Target: calcium-binding protein from unclassified Moorena, possibly one domain of it: MYGNAGTDVLLGDLGNDILDSGSDNDYLYGGFGNDTLTGGSGNDSLYGYGGSSSGERDILTGGTGADTFALGNNAFGTKVAYIGDGNSGYATITDFDGTQSDKVQLGGGISDYTVNYSNVTGTSALDTNLYHKGDLIAVFQDDTSFSLINDTVF

Starting binder, a nanobody, numbered sequentially along the chain shown: QVQLVETGGGLVQAGGSLRLSCAASGNIRFFDAMGWFRQAPGKQRELVAAIWGPSDTDYADSVKGRFTISRDNTKGSVYLQMNSLKPEDTAVYYCAAYTLGSDYRSTTYWGRGTQVTVSS

Computed backbone of the complex, before any changes:
Amino acid sequence: MYGNAGTDVLLGDLGNDILDSGSDNDYLYGGFGNDTLTGGSGNDSLYGYGGSSSGERDILTGGTGADTFALGNNAFGTKVAYIGDGNSGYATITDFDGTQSDKVQLGGGISDYTVNYSNVTGTSALDTNLYHKGDLIAVFQDDTSFSLINDTVF
Amino acid sequence: QVQLVETGGGLVQAGGSLRLSCAASGNIRFFDAMGWFRQAPGKQRELVAAIWGPSDTDYADSVKGRFTISRDNTKGSVYLQMNSLKPEDTAVYYCAAYTLGSDYRSTTYWGRGTQVTVSS
Repeated sequence: MYGNAGTDVLLGDLGNDILDSGSDNDYLYGGFGNDTLTGGSGNDSLYGYGGSSSGERDILTGGTGADTFALGNNAFGTKVAYIGDGNSGYATITDFDGTQSDKVQLGGGISDYTVNYSNVTGTSALDTNLYHKGDLIAVFQDDTSFSLINDTVF
Repeated sequence: QVQLVETGGGLVQAGGSLRLSCAASGNIRFFDAMGWFRQAPGKQRELVAAIWGPSDTDYADSVKGRFTISRDNTKGSVYLQMNSLKPEDTAVYYCAAYTLGSDYRSTTYWGRGTQVTVSS
């Protein structure tokens, strides 16, 4: 599924989808299944999780601009994506860049989260692994610069 | 500005069904999350169901299997299908919508509510 110029809302719905929004500030929602979301240029919002309990794995690429990777929120109580399946389901964020003001949206509070570093995916460079109360929810591919204090919004 | 308007409430016998609707007026936009809350007399307002994006749903334990939240992905409308209603479901039901602005300030919009009364 591809977006064009203008602000787009891309919805993957069922199945394993590929969403590529192109330019401008876009909103990408992967839905059910293992999805690949690419924001392209502009300040994009990427939410891969569709509510699956079966180890959903999504690939999120923000591209250029200040992008938001939505892994949760506090809208209607605490919402955290990818929990309840241990290390089976998570988002892989392929190009996180805090110097472009990329942010990760989280639910709950900062004390609910921990990080560690290991080589899970990508090159031999270390990844940052983000956990909510012991459940892996995201892997920042080949990136150790992600900061819970500086790069998150609740 | 966004205003949310609930419709579909009313009086129904136990075991019956109702479908609540909520539409945004003014500038229509896709909201990051939408949901339904309820408040019975003498009780705190509680979350009934929420939908994040097009498909990520959460339900209160007391309504799982009986209520279904859905949204129209082409506009700012959300629905609550309420089946197998019980007297304990009697409450004012409120629609809510959530956005995170580009300045990372969140906004929650609330409807005025619609009464649902379930007679035994």

Structures and binding outcomes alike are computed here, not measured, and whether any of these designs really binds is unknown.

## Variant 1: Y104→W

Y104→W, applied to this binder, is predicted to yield a binder of the target equivalent to the baseline, which stays unchanged. Position 104 lies in CDR3, where the binder's tyrosine rests against K103 and V153 of the target. The tryptophan keeps both contacts and adds a hydrogen bond to T68. One large aromatic replaces another, which probably explains why so little changes; the extra bond brings no visible gain.

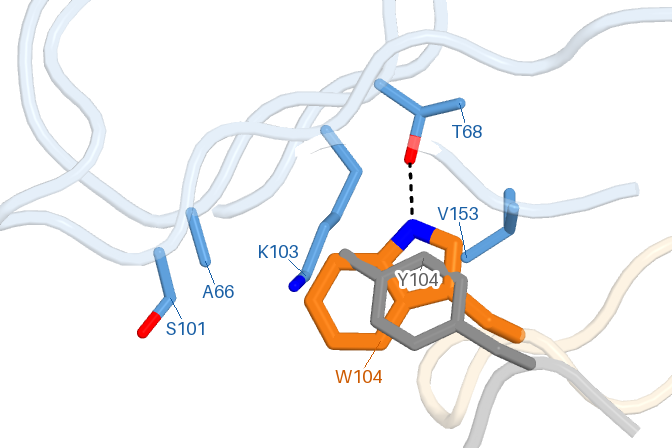
Close-up of Y104→W with target residues A66, T68, S101, K103 and V153; the old side chain is gray, the new one orange and the target blue. These views use one predicted model apiece and draw its polar contacts as dashes; the text counts only contacts that most of the models share.

## Variant 2: A50→L/A96→W

Predicted binding to the target after A50→L/A96→W: greatly reduced, tentatively. The baseline is kept. A50 in CDR2 and A96 in CDR3 are both small binder residues that sit against F76 of the target. With both enlarged, the model no longer settles on a reliable placement, so there are no new contacts to interpret. Crowding around F76 is a likely cause, but the two substitutions are made together and neither can be singled out.

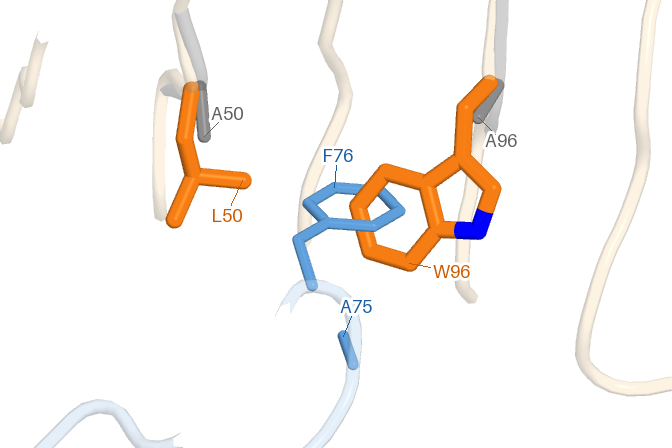
Close-up of A50→L/A96→W, laid onto the earlier design's pose, with target residues A75 and F76.

## Variant 3: G35→Y/P54→A

G35→Y/P54→A vs. the baseline: far weaker, by prediction. The baseline carries on without these substitutions. G35, in CDR1, only grazes the target's F76, while P54, in CDR2, lies against L11 and Y29. Here too the modelled complex is not reliable enough to read contacts from. The tyrosine brings much more bulk to a glycine position and the alanine gives up some nonpolar surface; either could contribute, and the pair does not separate them.

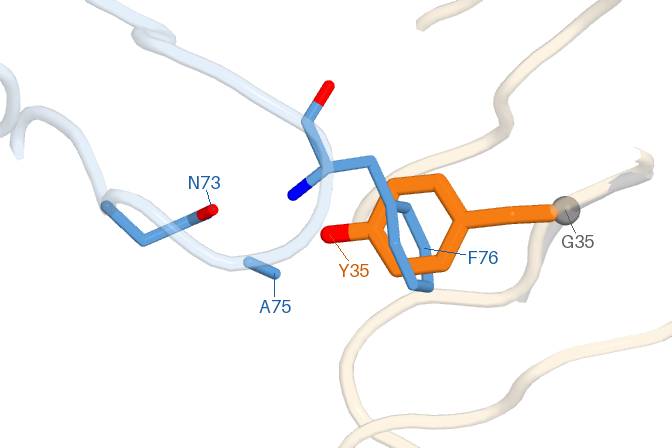
Close-up of G35→Y, laid onto the earlier design's pose, with target residues N73, A75 and F76.

## Variant 4: F30→V

F30→V is expected to leave the binder an equally good binder, and the baseline keeps its phenylalanine. In CDR1, F30 covers V9, L11 and Y29 of the target. The smaller valine touches only V9. Both side chains are nonpolar, so what remains may be enough at this spot, and the lost contacts appear to matter little to the prediction.

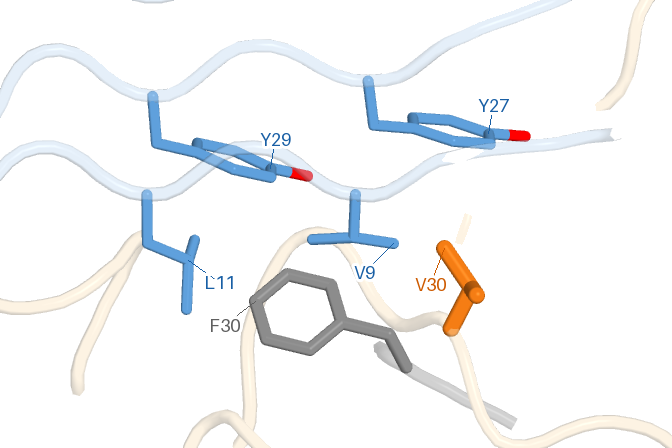
Close-up of F30→V with target residues V9, L11, Y27 and Y29.

## Variant 5: L100→R

L100→R, applied to this binder, is predicted to yield a binder equivalent to the baseline, which is retained. The CDR3 leucine packs against the target's Q105. Arginine still lies along Q105 and also forms hydrogen bonds with Q105 and S45. Polar target residues can plausibly accommodate a polar, charged side chain, yet the added bonds do not register as an improvement.

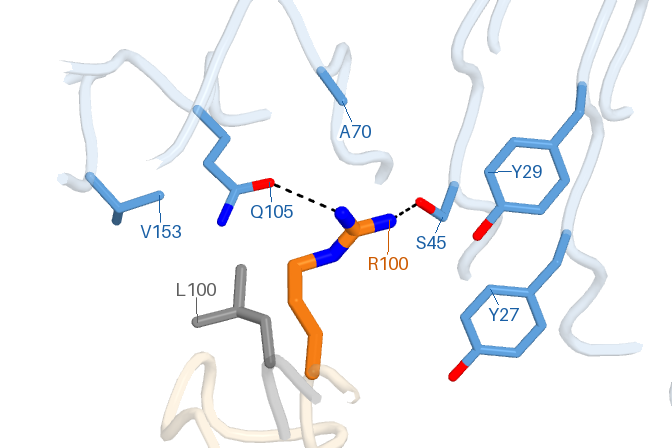
Close-up of L100→R with target residues Y27, Y29, S45, A70, Q105 and V153.

## Variant 6: S55→D

Predicted binding to the target after S55→D: unchanged, tentatively. The baseline stays as it is. S55, in CDR2, packs against F32 of the target, and its side chain hydrogen-bonds to the backbone of G50. The aspartate contacts G31 as well as F32, and its side chain bonds to the backbone of F32 instead. One hydrogen bond is traded for another, which fits the level result.

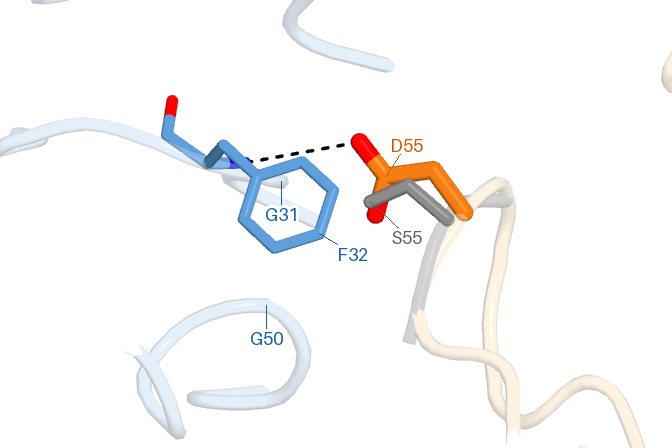
Close-up of S55→D with target residues G31, F32 and G50.

## Variant 7: D56→Q

D56→Q vs. the baseline: weaker, by prediction, so the aspartate is kept. D56 is a CDR2 residue with several roles: a salt bridge to the target's K79, a hydrogen bond to Y47, and packing against Y49, G50 and G51. Glutamine retains only the contact with Y49. The binder's D32 picks up a hydrogen bond to Y47, but this does not make up the difference. Glutamine is polar but uncharged, so losing the charge pairing with K79 is a probable reason.

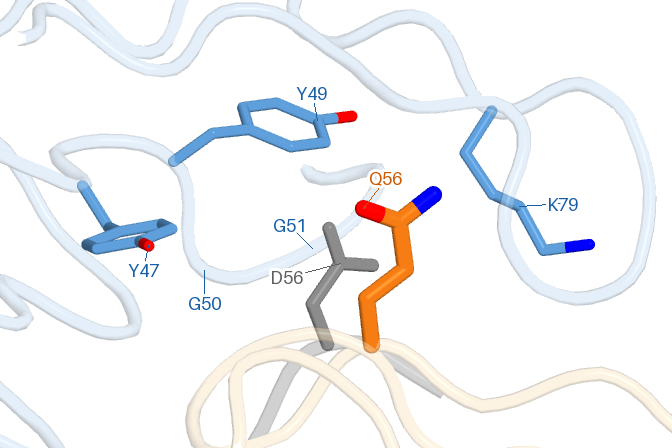
Close-up of D56→Q with target residues Y47, Y49, G50, G51 and K79.

## Variant 8: S102→F

S102→F is predicted to leave the binder a stronger binder, and F102 is carried forward in the new baseline. The CDR3 serine has no lasting contact with the target. Phenylalanine packs against N25, D26, Y27, N43 and D44, and the backbone of the binder's L100 gains a hydrogen bond to Y27. The broad aromatic ring likely puts to use a surface that the small serine leaves uncovered.

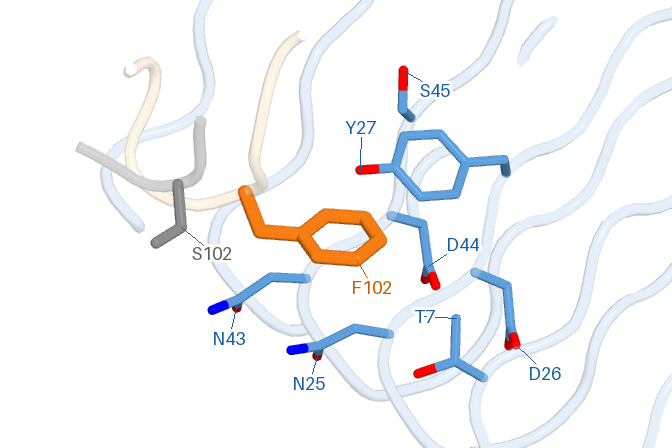
Close-up of S102→F with target residues T7, N25, D26, Y27, N43, D44 and S45.

## Variant 9: G53→E

G53→E, applied to this binder, is predicted to yield a looser binder of the target, and the baseline keeps its glycine. G53, in CDR2, has only a marginal contact with Y29. Glutamate packs against L11 and Y29 but places its negative charge close to the target's D13, and repulsion between them is a likely penalty. Nearby, P54 exchanges Y29 for F32, while S55 loses both its packing on F32 and its bond to the backbone of G50.

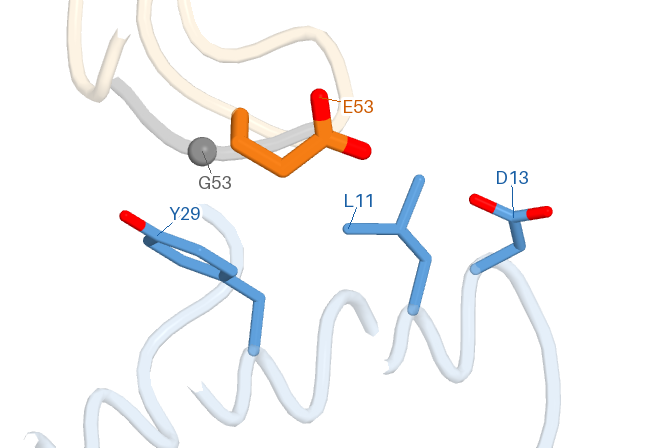
Close-up of G53→E with target residues L11, D13 and Y29.

## Variant 10: Y104→R

Predicted binding to the target after Y104→R: improved, tentatively. R104 joins F102 in the new baseline. In the preceding baseline, Y104 touches T68, K103 and V153, and its side chain hydrogen-bonds to the backbone of S101. Arginine's side chain bonds to the backbone of both D67 and S101 and to T68, while still packing on K103. A more strongly polar side chain than tyrosine or tryptophan probably suits this stretch. F102 also shifts slightly, gaining T7 and losing D44.

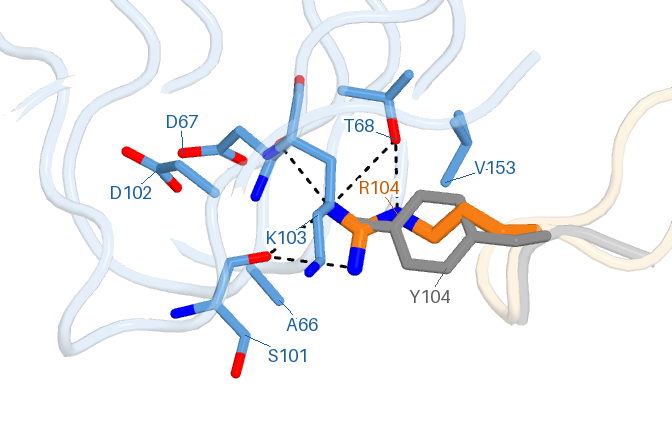
Close-up of Y104→R with target residues A66, D67, T68, S101, D102, K103 and V153.

## Variant 11: D56→T/F102→I

D56→T/F102→I vs. the baseline: far weaker, by prediction. Neither substitution is kept. T56 holds on to G50 alone, through packing and a hydrogen bond to its backbone; the salt bridge with K79 and the bond to Y47 are gone. I102 touches only N25, where the phenylalanine spans T7, N25, D26, Y27 and N43. Lost charge and lost aromatic surface may both contribute, in shares this variant cannot reveal.

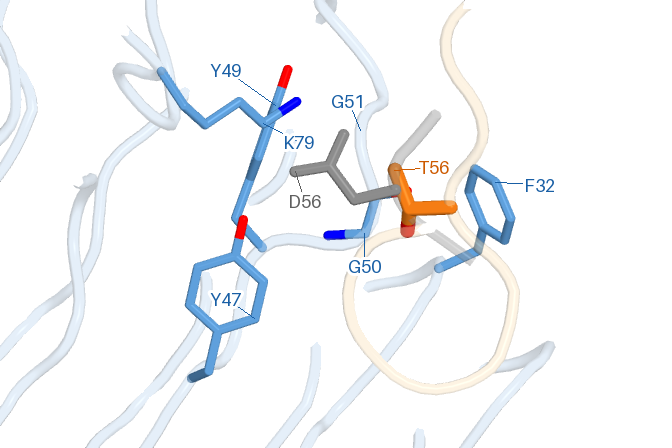
Close-up of D56→T with target residues F32, Y47, Y49, G50, G51 and K79.

## Variant 12: T108→F

T108→F is expected to leave the binder an equally good binder, and the baseline retains threonine. T108, near the end of CDR3, has only a slight contact with the target's F76. Phenylalanine packs against A75 and F76. Other binder residues already cover F76, so the additional aromatic surface may be largely redundant.

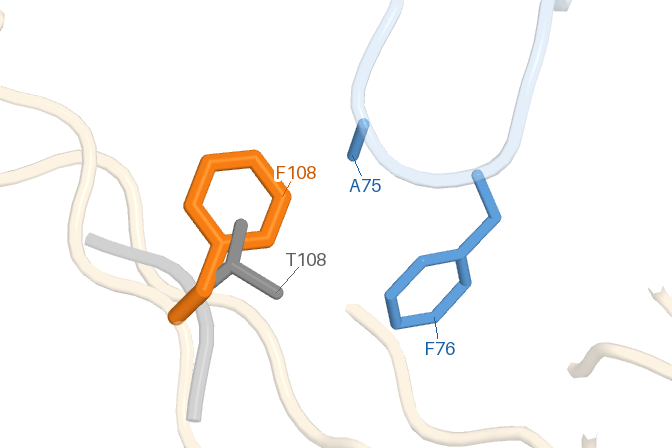
Close-up of T108→F with target residues A75 and F76.

## Variant 13: D58→Y

D58→Y, applied to this binder, is predicted to yield a binder equivalent to the baseline, which keeps D58. This CDR2 aspartate forms a salt bridge with the target's K79; the tyrosine makes no steady contact. The lysine still has D56 as a partner, which may be why the loss goes unnoticed.

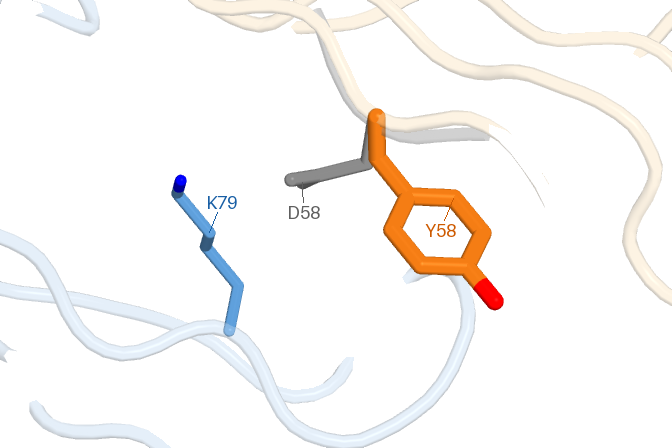
Close-up of D58→Y with target residue K79.

## Variant 14: G53→F/D56→H

Predicted binding to the target after G53→F/D56→H: reduced, tentatively. The baseline is unchanged. F53 gains packing on L11, Y29 and G31, but H56 makes only faint contact with G51 and K79, giving up the salt bridge and the bond to Y47. Around them, W52 loses Y47 and S55 loses F32. The missing acidic group at 56 is a plausible cause, though the effect of F53 cannot be separated.

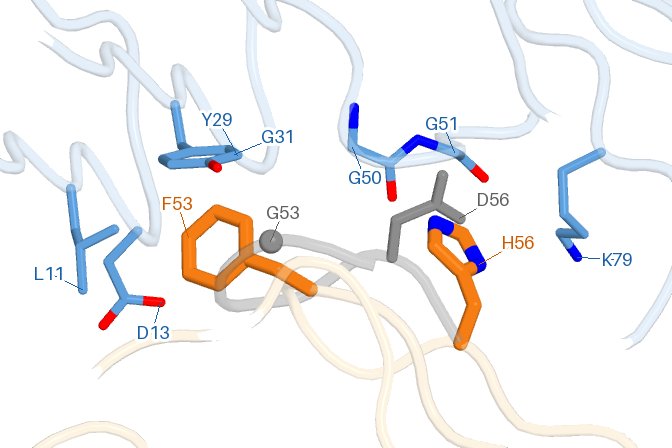
Close-up of G53→F/D56→H with target residues L11, D13, Y29, G31, G50, G51 and K79.

## Variant 15: A33→V/T107→E

A33→V/T107→E vs. the baseline: stronger, by prediction. Both substitutions are carried forward. In CDR1, A33 packs on the target's F76, and the slightly larger valine reaches A75 too. Position 107, in CDR3, has no steady target contact before or after. The added nonpolar surface at 33 may help, but the contacts do not exclude a contribution from E107. The gain comes despite the loss of Y98's hydrogen bond to Q105.

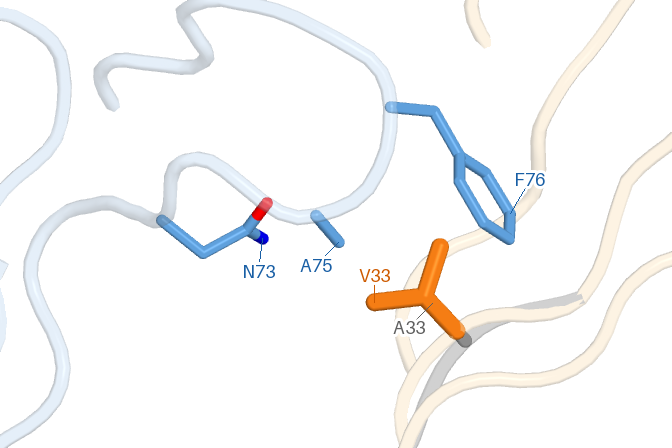
Close-up of A33→V with target residues N73, A75 and F76.

## Variant 16: R104→H

R104→H is predicted to leave the binder an equally good binder, and R104 remains in the baseline. Histidine keeps the hydrogen bond to T68 and the packing on K103 and V153, but not the arginine's bonds to the backbone of D67 and S101. Those two bonds therefore do not seem essential; another polar side chain appears to serve here.

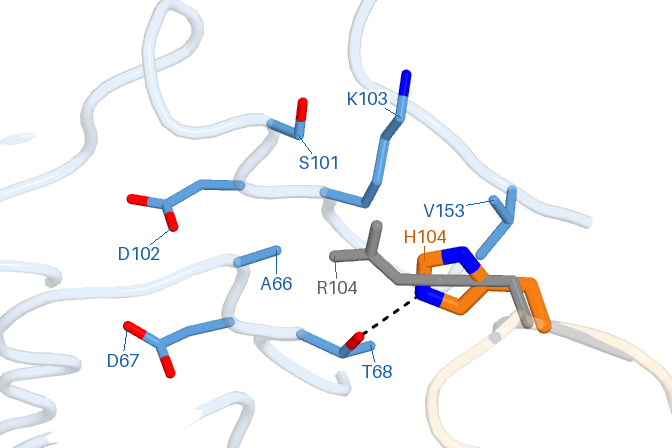
Close-up of R104→H with target residues A66, D67, T68, S101, D102, K103 and V153.

## Final design

The best design carries A33→V, S102→F, Y104→R and T107→E, and is predicted to bind far better than the starting binder: QVQLVETGGGLVQAGGSLRLSCAASGNIRFFDVMGWFRQAPGKQRELVAAIWGPSDTDYADSVKGRFTISRDNTKGSVYLQMNSLKPEDTAVYYCAAYTLGFDRRSETYWGRGTQVTVSS

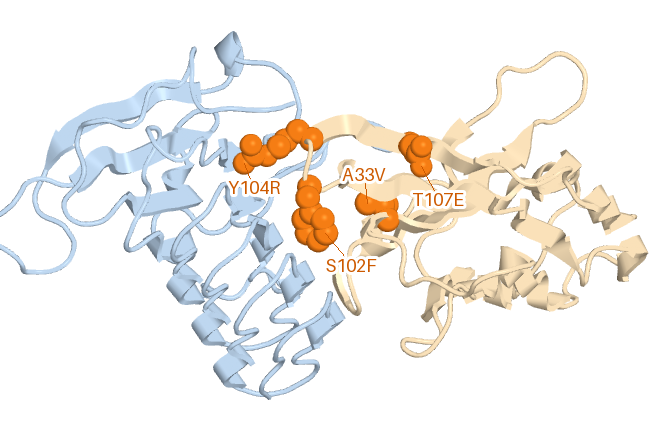
The whole final complex, with the target pale blue, the binder pale orange, and the side chains that differ from the start shown as orange spheres.

## What this target wants from a binder

The predictions favor an acidic side chain at 56, facing K79 and Y47. Glutamine there is weaker on its own, and threonine and histidine appear only in weaker pairs. D58 also meets K79 but looks dispensable while D56 is present.

At 102, a broad aromatic is favored over serine, covering T7, N25, D26, Y27 and N43. Isoleucine covers less, although its variant also changes D56. At 104, arginine and histidine are predicted to do equally well beside T68 and K103, ahead of tyrosine; tryptophan only matches tyrosine.

Around F76, the binder presents a nonpolar surface built from V33, F37, L47, A96 and Y98. Valine at 33 is favored, with the caveat that it arrives together with E107. Large side chains at 35, 50 and 96 are best treated with caution, since they occur only in paired variants that fare far worse. Filling in position 108 adds nothing noticeable.

Along L11 and Y29, P54 and a nonpolar residue at 30 serve the interface, and valine suffices at 30. Glycine is the safer choice at 53: glutamate, close to D13, is predicted to weaken binding, and phenylalanine is tried only alongside a change at 56. Positions 55 and 100 tolerate the polar substitutions tried. Across the series, new contacts alone do not ensure a better prediction.